Engineer: What is the target?

Analyst: An acyl carrier protein from a Gemmatimonadales bacterium. The site is a largely helical surface and neighbouring loop, mixing hydrophobic and polar side chains.

Engineer: The target sequence is: MGDESRISSRVRQLLAQVLDVPPDSIGPGFSADSTGGWTSLNHLMLVSQLESEFEVVFSNQEIGELTSFTAIIEALGRRLDAGT

The starting nanobody, numbered sequentially rather than by an antibody scheme, is: DVQLVESGGGVVQPGGSLRLSCVASGYTSSFFEIGWYRQAPGKEREKVAHITSSGKTYYADSAKGRFTISRDESKNTVYLQMNSLRPEDTAAYYCRALGIESPSDYWGQGTLVTVSS

This is the structural model for those sequences.
């Protein structure tokens, strides 16, 4: 109930905080390839915060795939919709 | 090769305590974060607690007030002190390290905790 809108908003906030960018600069095309601040350290900080915020545990494969705003939303959608 | 070895699991009665240890070895760089996770039969693996290289800690709601994570950098060991244990804490407990090198995470083999009367 309101999960996708709430998920997108919270993910945008976490990305903005971790990467130190304005939240309104984060749209569907935002990715590690499109920004210079998405370092390996910031990536791990993001993964840890996503796991804590959404109470999920990403696989090693998923950790490597969480490299865009859209990919993160899709991964969280799968985890939360699967009835975790 | 990075290895994480958990120990300290066992069988205790409700209200009891256990201290889990996770010893890290075989690494050439520091980990960003080390945490404890658990998986009960038929359930998904869940985070219990973590501690970062800077000492910042996190606890899941189910652990707050009962569990304490700490580390001894001189021994490359992370501890989980579990107090006031309940039957719903019964699970395999795993240590996980998140690192910058590939692969980004490493898991131990697990240690079993059983809380029953």
């Amino acid at each position: 109930m309101g999960d996708e809108s709430r998920i997108s908003s919270r993910v945008r906030q976490l990305l903005a905080q971790v990467l130190d960018v304005p939240p309104d600069s984060i749209g569907p095309g935002f990715s590690a390839d499109s920004t210079g601040g998405w370092t390996s350290l910031n990536h791990l900080m993001l993964v840890s915060q996503l796991e804590s915020e959404f109470e999920v545990v990403f696989s090693n494969q998923e950790i490597g795939e969480l490299t865009s705003f859209t990919a993160i939303i899709e991964a969280l959608g799968r985890r939360l919709d699967a009835g975790t | 090769d990075v290895q994480l070895v958990e120990s300290g699991g066992g069988v205790v009665q409700p209200g009891g305590s256990l201290r889990l240890s996770c010893v890290a070895s075989g690494y050439t760089s520091s980990f960003f974060e080390i945490g404890w996770y658990r998986q009960a039969p038929g359930k998904e693996r869940e985070k219990v607690a973590h501690i970062t290289s800077s000492g910042k800690t996190y606890y899941a709601d189910s652990a707050k007030g009962r569990f304490t994570i700490s580390r001894d950098e001189s021994k490359n060991t992370v501890y989980l002190q579990m107090n006031s244990l309940r039957p719903e804490d019964t699970a395999a407990y795993y240590c996980r390290a998140l690192g910058i090198e590939s692969p980004s995470d490493y898991w131990g083999q697990g240690t079993l905790v059983t809380v029953s009367s």

Analyst: All structures and binding changes here are computed, not measured. Each design makes one replacement in the current lead and is compared with it.

Engineer: Take D to E at binder position 105, in CDR3. The aspartate hydrogen-bonds to target N60 and touches I63.

Analyst: That is predicted to weaken binding greatly, leaving no reliable docking arrangement. The charge is unchanged, so the extra length is the likely problem.

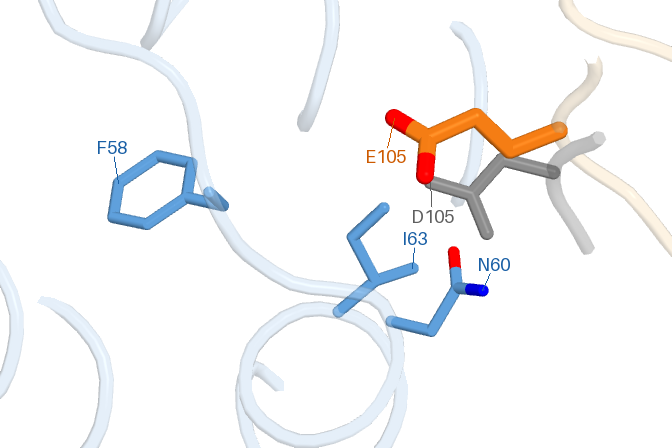
D to E at position 105 near target F58, N60 and I63, with the old side chain gray, the new orange and target residues blue. In every panel, a dashed line is a polar contact in that particular model; the text goes by what most predictions agree on, which may be fewer bonds.

Engineer: And E to R at position 33, in CDR1, which hydrogen-bonds to target S48?

Analyst: Predicted binding weakens sharply, and the complex becomes uncertain. Arginine is longer, reverses the charge and probably cannot replace glutamate as a hydrogen-bond acceptor.

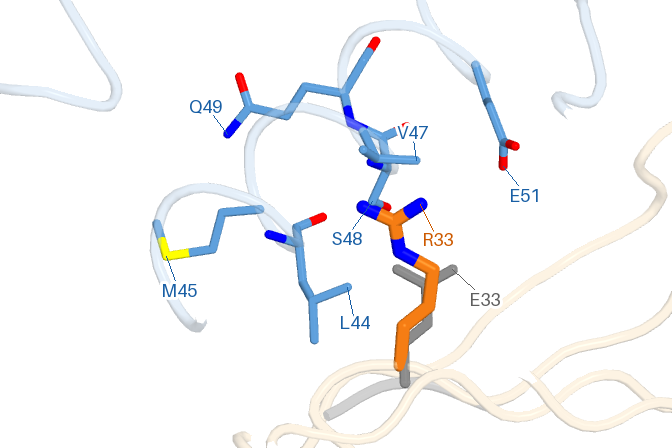
E to R at position 33, overlaid on the earlier pose, near target L44, S48 and E51.

Engineer: What about D to S at position 105, beside target N60 and I63?

Analyst: It is predicted to strengthen binding and becomes the current lead. Serine hydrogen-bonds to N60 through both backbone and side chain, suggesting that a small, neutral polar residue fits better.

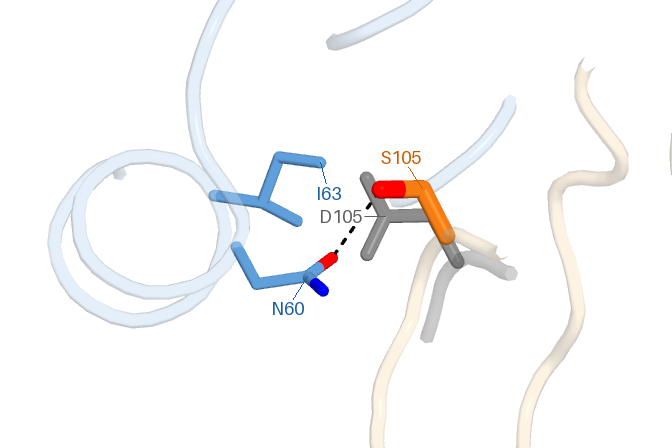
D to S at position 105, with target N60 and I63.

Engineer: Next door, S104 rests against target I63. What does S to Q at position 104 do?

Analyst: Predicted binding stays about level, so serine remains. Glutamine hydrogen-bonds to target N60, and binder P103 gains contact with target L44, but these may only offset losing I63.

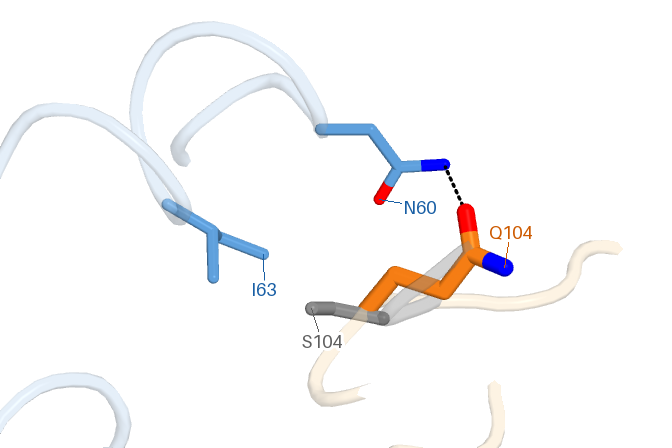
S to Q at position 104, with target N60 and I63.

Engineer: How about P to V at position 103, where proline only grazes target N60?

Analyst: The prediction is stronger binding, and valine joins the current lead. It settles against target H43 and L44, although binder S104 loses target I63. Covering that partly hydrophobic patch plausibly explains the gain.

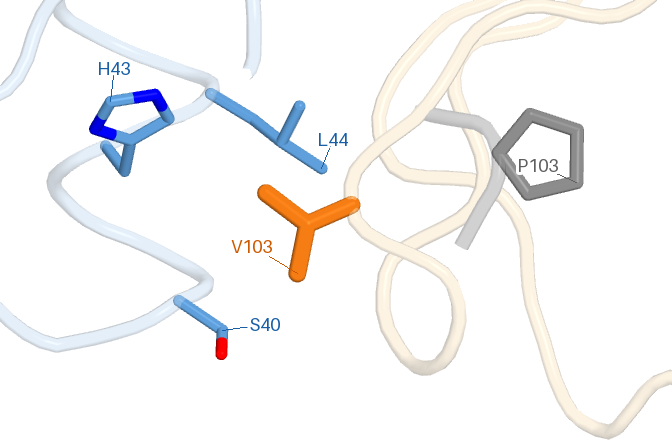
P to V at position 103, the old binder overlaid on the new pose, with target S40, H43 and L44.

Engineer: Binder E101, also in CDR3, has no lasting target contact. What about E to D at position 101?

Analyst: It is predicted to weaken binding. Aspartate makes no lasting contact either, so the contacts do not explain the loss.

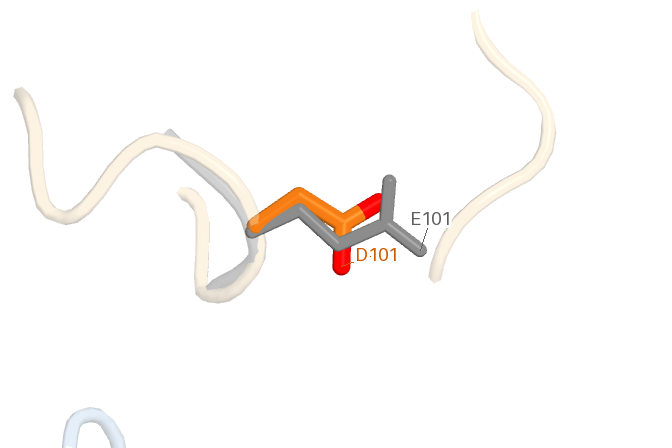
E to D at position 101, with no target residue close enough to show.

Engineer: In CDR2, Y58 lies against target S52. How does Y to R at position 58 fare?

Analyst: Predicted binding hardly moves, and tyrosine stays. Arginine touches S52 too, so the ring seems dispensable.

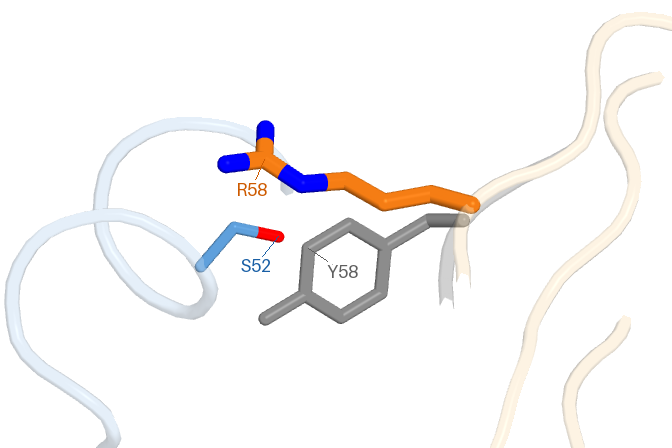
Y to R at position 58, with target S52.

Engineer: Consider V to F at position 103, where valine meets target H43 and L44.

Analyst: Much weaker binding is predicted. Phenylalanine touches target S40 and H43 but loses L44. The ring is probably too bulky for valine's place.

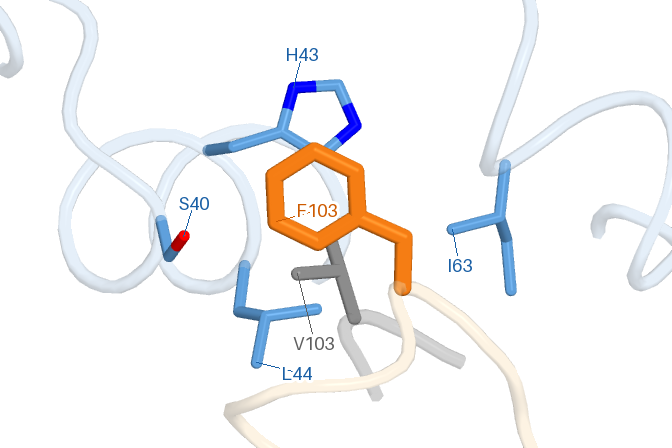
V to F at position 103, with target S40, H43, L44 and I63.

Engineer: And L to F at position 98, a CDR3 residue touching target L44?

Analyst: Binding is predicted to weaken. The ring keeps L44 and reaches target V47, while binder Y37 gains a hydrogen bond to target E51 and binder I100 loses L44. Extra bulk may shift the fit unfavorably despite the added contacts.

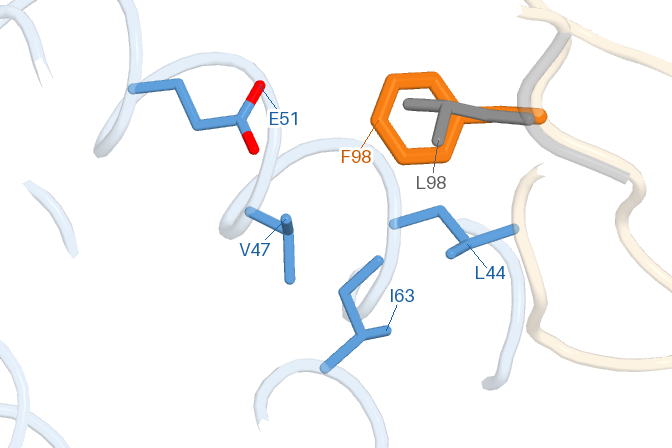
L to F at position 98, with target L44, V47, E51 and I63.

Engineer: Binder R96, in CDR3, forms a salt bridge with target E51 and hydrogen-bonds to the backbone of target F58. What about R to K at position 96?

Analyst: That is predicted to weaken binding severely. Lysine keeps the salt bridge, and binder Y37 gains a hydrogen bond to E51, but the backbone bond disappears. Arginine's broad guanidinium group can apparently serve both partners where lysine's single amine cannot.

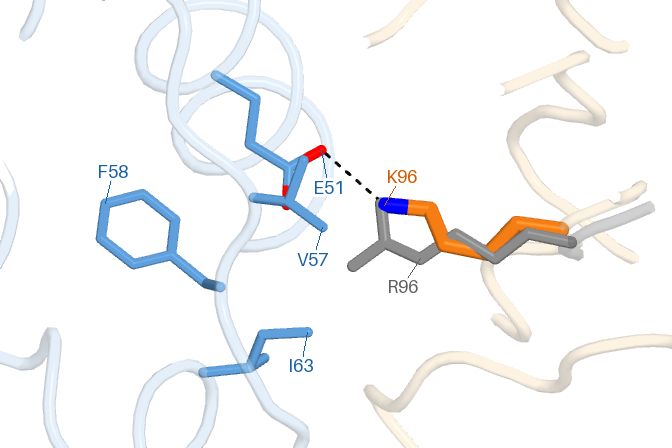
R to K at position 96, with target E51, V57, F58 and I63.

Engineer: What follows from S to T at position 105, where serine bonds twice to target N60?

Analyst: A large drop in predicted binding. Threonine's side chain bonds to N60, but its backbone does not. Binder R96 also loses the target F58 backbone, though binder K47 gains a salt bridge with target E51. The added methyl probably crowds a tight spot.

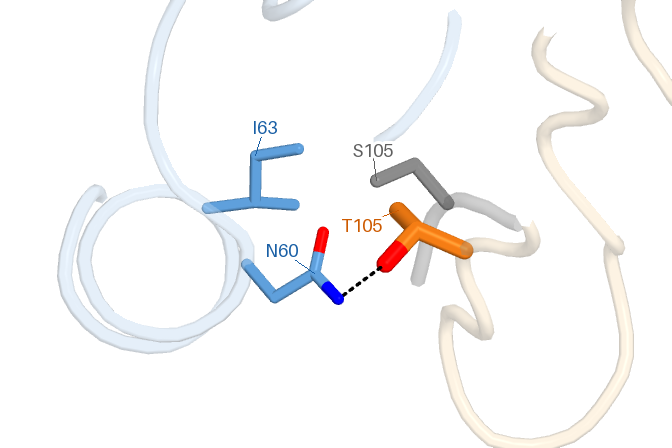
S to T at position 105, with target N60 and I63.

Engineer: And Y to F at position 58, against target S52?

Analyst: Predicted binding is essentially unchanged. Phenylalanine keeps the contact, so tyrosine's hydroxyl appears to add little.

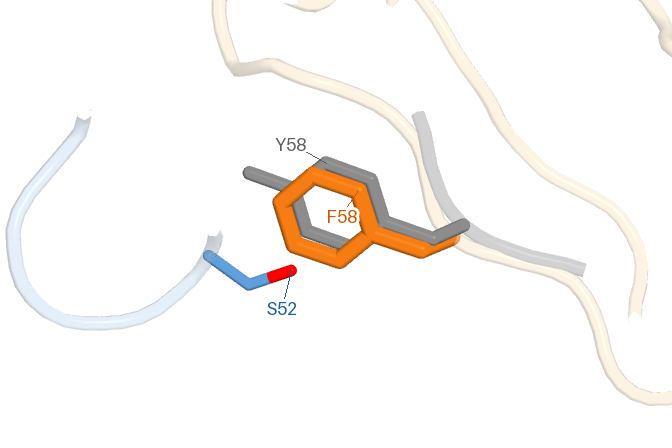
Y to F at position 58, with target S52.

Engineer: What about Y to I at position 58, where tyrosine still meets target S52?

Analyst: The prediction is about the same. Isoleucine has no persistent target contact, suggesting that this contact itself matters little. Tyrosine stays.

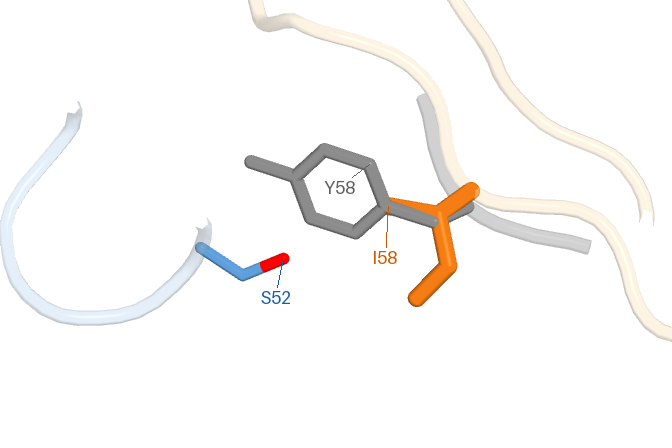
Y to I at position 58, with target S52.

Engineer: In CDR1, F32 covers target L41, L44 and M45. How does F to P at position 32 fare?

Analyst: It is predicted to weaken binding drastically. Proline holds none of those contacts, though binder K47 gains a hydrogen bond to the backbone of target S48. Uncovering the hydrophobic patch is the likely cost, and proline may also distort the loop.

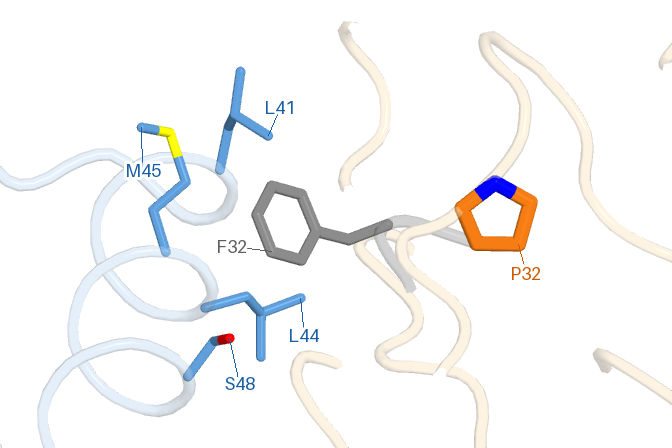
F to P at position 32, with target L41, L44, M45 and S48.

Engineer: And R to Q at position 96, which links target E51 and the F58 backbone?

Analyst: Predicted binding weakens steeply, with no dependable placement of the binder. Glutamine is shorter and neutral, so it cannot form the salt bridge and probably cannot span both partners.

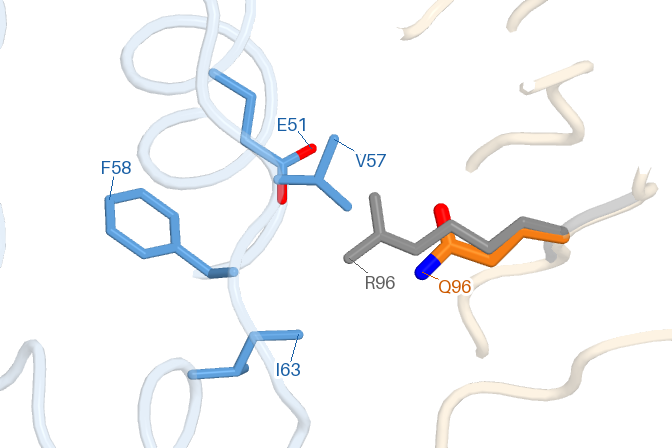
R to Q at position 96, overlaid on the earlier pose, with target E51, V57, F58 and I63.

Engineer: What about G to V at position 99, in CDR3, where glycine just brushes target L44?

Analyst: This is predicted to strengthen binding and becomes the current lead. Valine also only brushes L44, and binder I100 loses its contact there, so the contacts offer no explanation. Valine might restrain the loop in a useful shape.

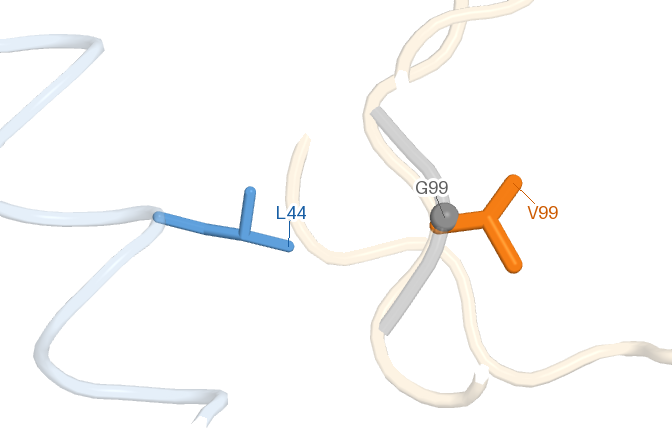
G to V at position 99, with target L44.

Engineer: In this lead, binder S104 lightly touches target L44 and N60. What does S to Q at position 104 do here?

Analyst: It leaves predicted binding much as it is. Glutamine rests against N60, apparently without net benefit, and serine stays.

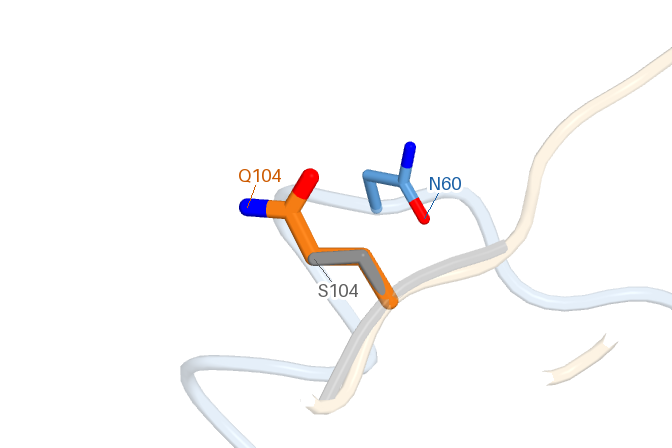
S to Q at position 104, with target N60.

Engineer: And V to T at position 99, at the fringe of target L44?

Analyst: Weaker binding is predicted. Threonine still skims L44, but binder L98 loses its contact there. The two side chains have similar shapes, so valine's nonpolar character may matter as well as any restraint on the loop.

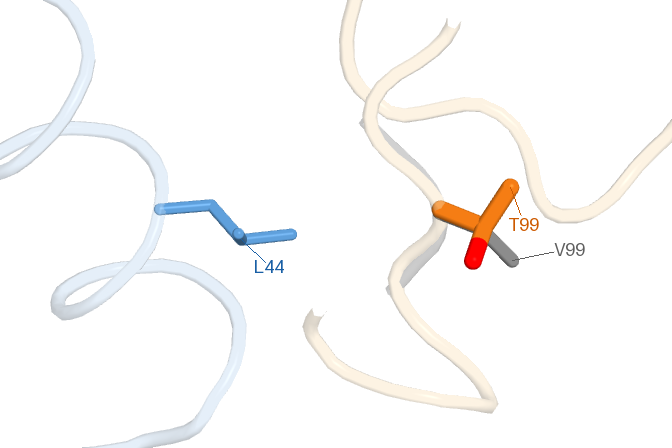
V to T at position 99, with target L44.

Engineer: How about Y to Q at position 58, beside target S52?

Analyst: No appreciable change in binding is predicted. Glutamine hydrogen-bonds to S52, but this position seems largely indifferent to side-chain chemistry. Tyrosine stays.

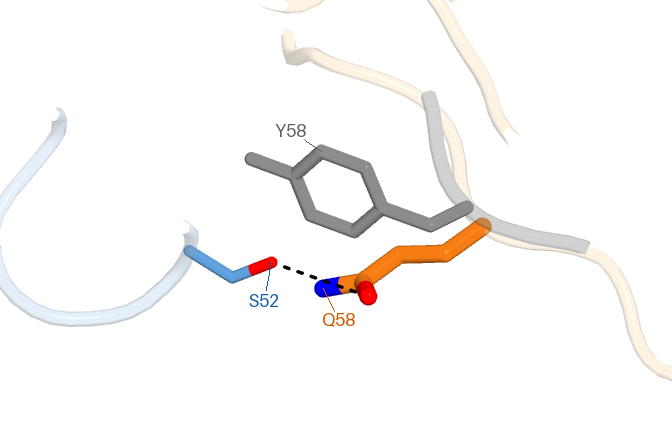
Y to Q at position 58, with target S52.

Engineer: Which design comes out best overall?

Analyst: The one combining D to S at position 105, P to V at position 103 and G to V at position 99. It is predicted to bind far more strongly than the start, with a confidently modelled interface.

Its sequence is: DVQLVESGGGVVQPGGSLRLSCVASGYTSSFFEIGWYRQAPGKEREKVAHITSSGKTYYADSAKGRFTISRDESKNTVYLQMNSLRPEDTAAYYCRALVIESVSSYWGQGTLVTVSS

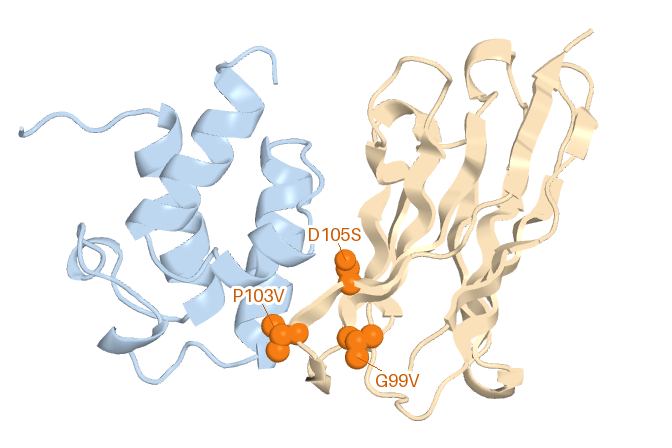
The final complex, with the target pale blue, the binder pale orange and side chains that differ from the start as orange spheres.

Engineer: So what does this target want from a binder?

Analyst: The predictions favor hydrophobic cover around target L44: binder F32 over L41, L44 and M45, binder L98 against L44, and binder V103 against S40, H43 and L44. Valine is also preferred at position 99, despite little direct contact.

They favor precise polar partners too: arginine at 96 for target E51 and the F58 backbone, glutamate at 33 for target S48, and a small serine at 105 for target N60. In the binder's framework, Y37 and W107 touch target V57 and K47 hydrogen-bonds to target S52, though their importance is untested.

Binder positions 58 and 104 tolerate the replacements tried, and new hydrogen bonds there bring no predicted gain. The predictions argue against phenylalanine at 98 or 103, proline at 32, arginine at 33 and glutamate at 105. They also warn against assuming that similar side chains are interchangeable, as with lysine at 96, threonine at 99 or 105, and aspartate at 101.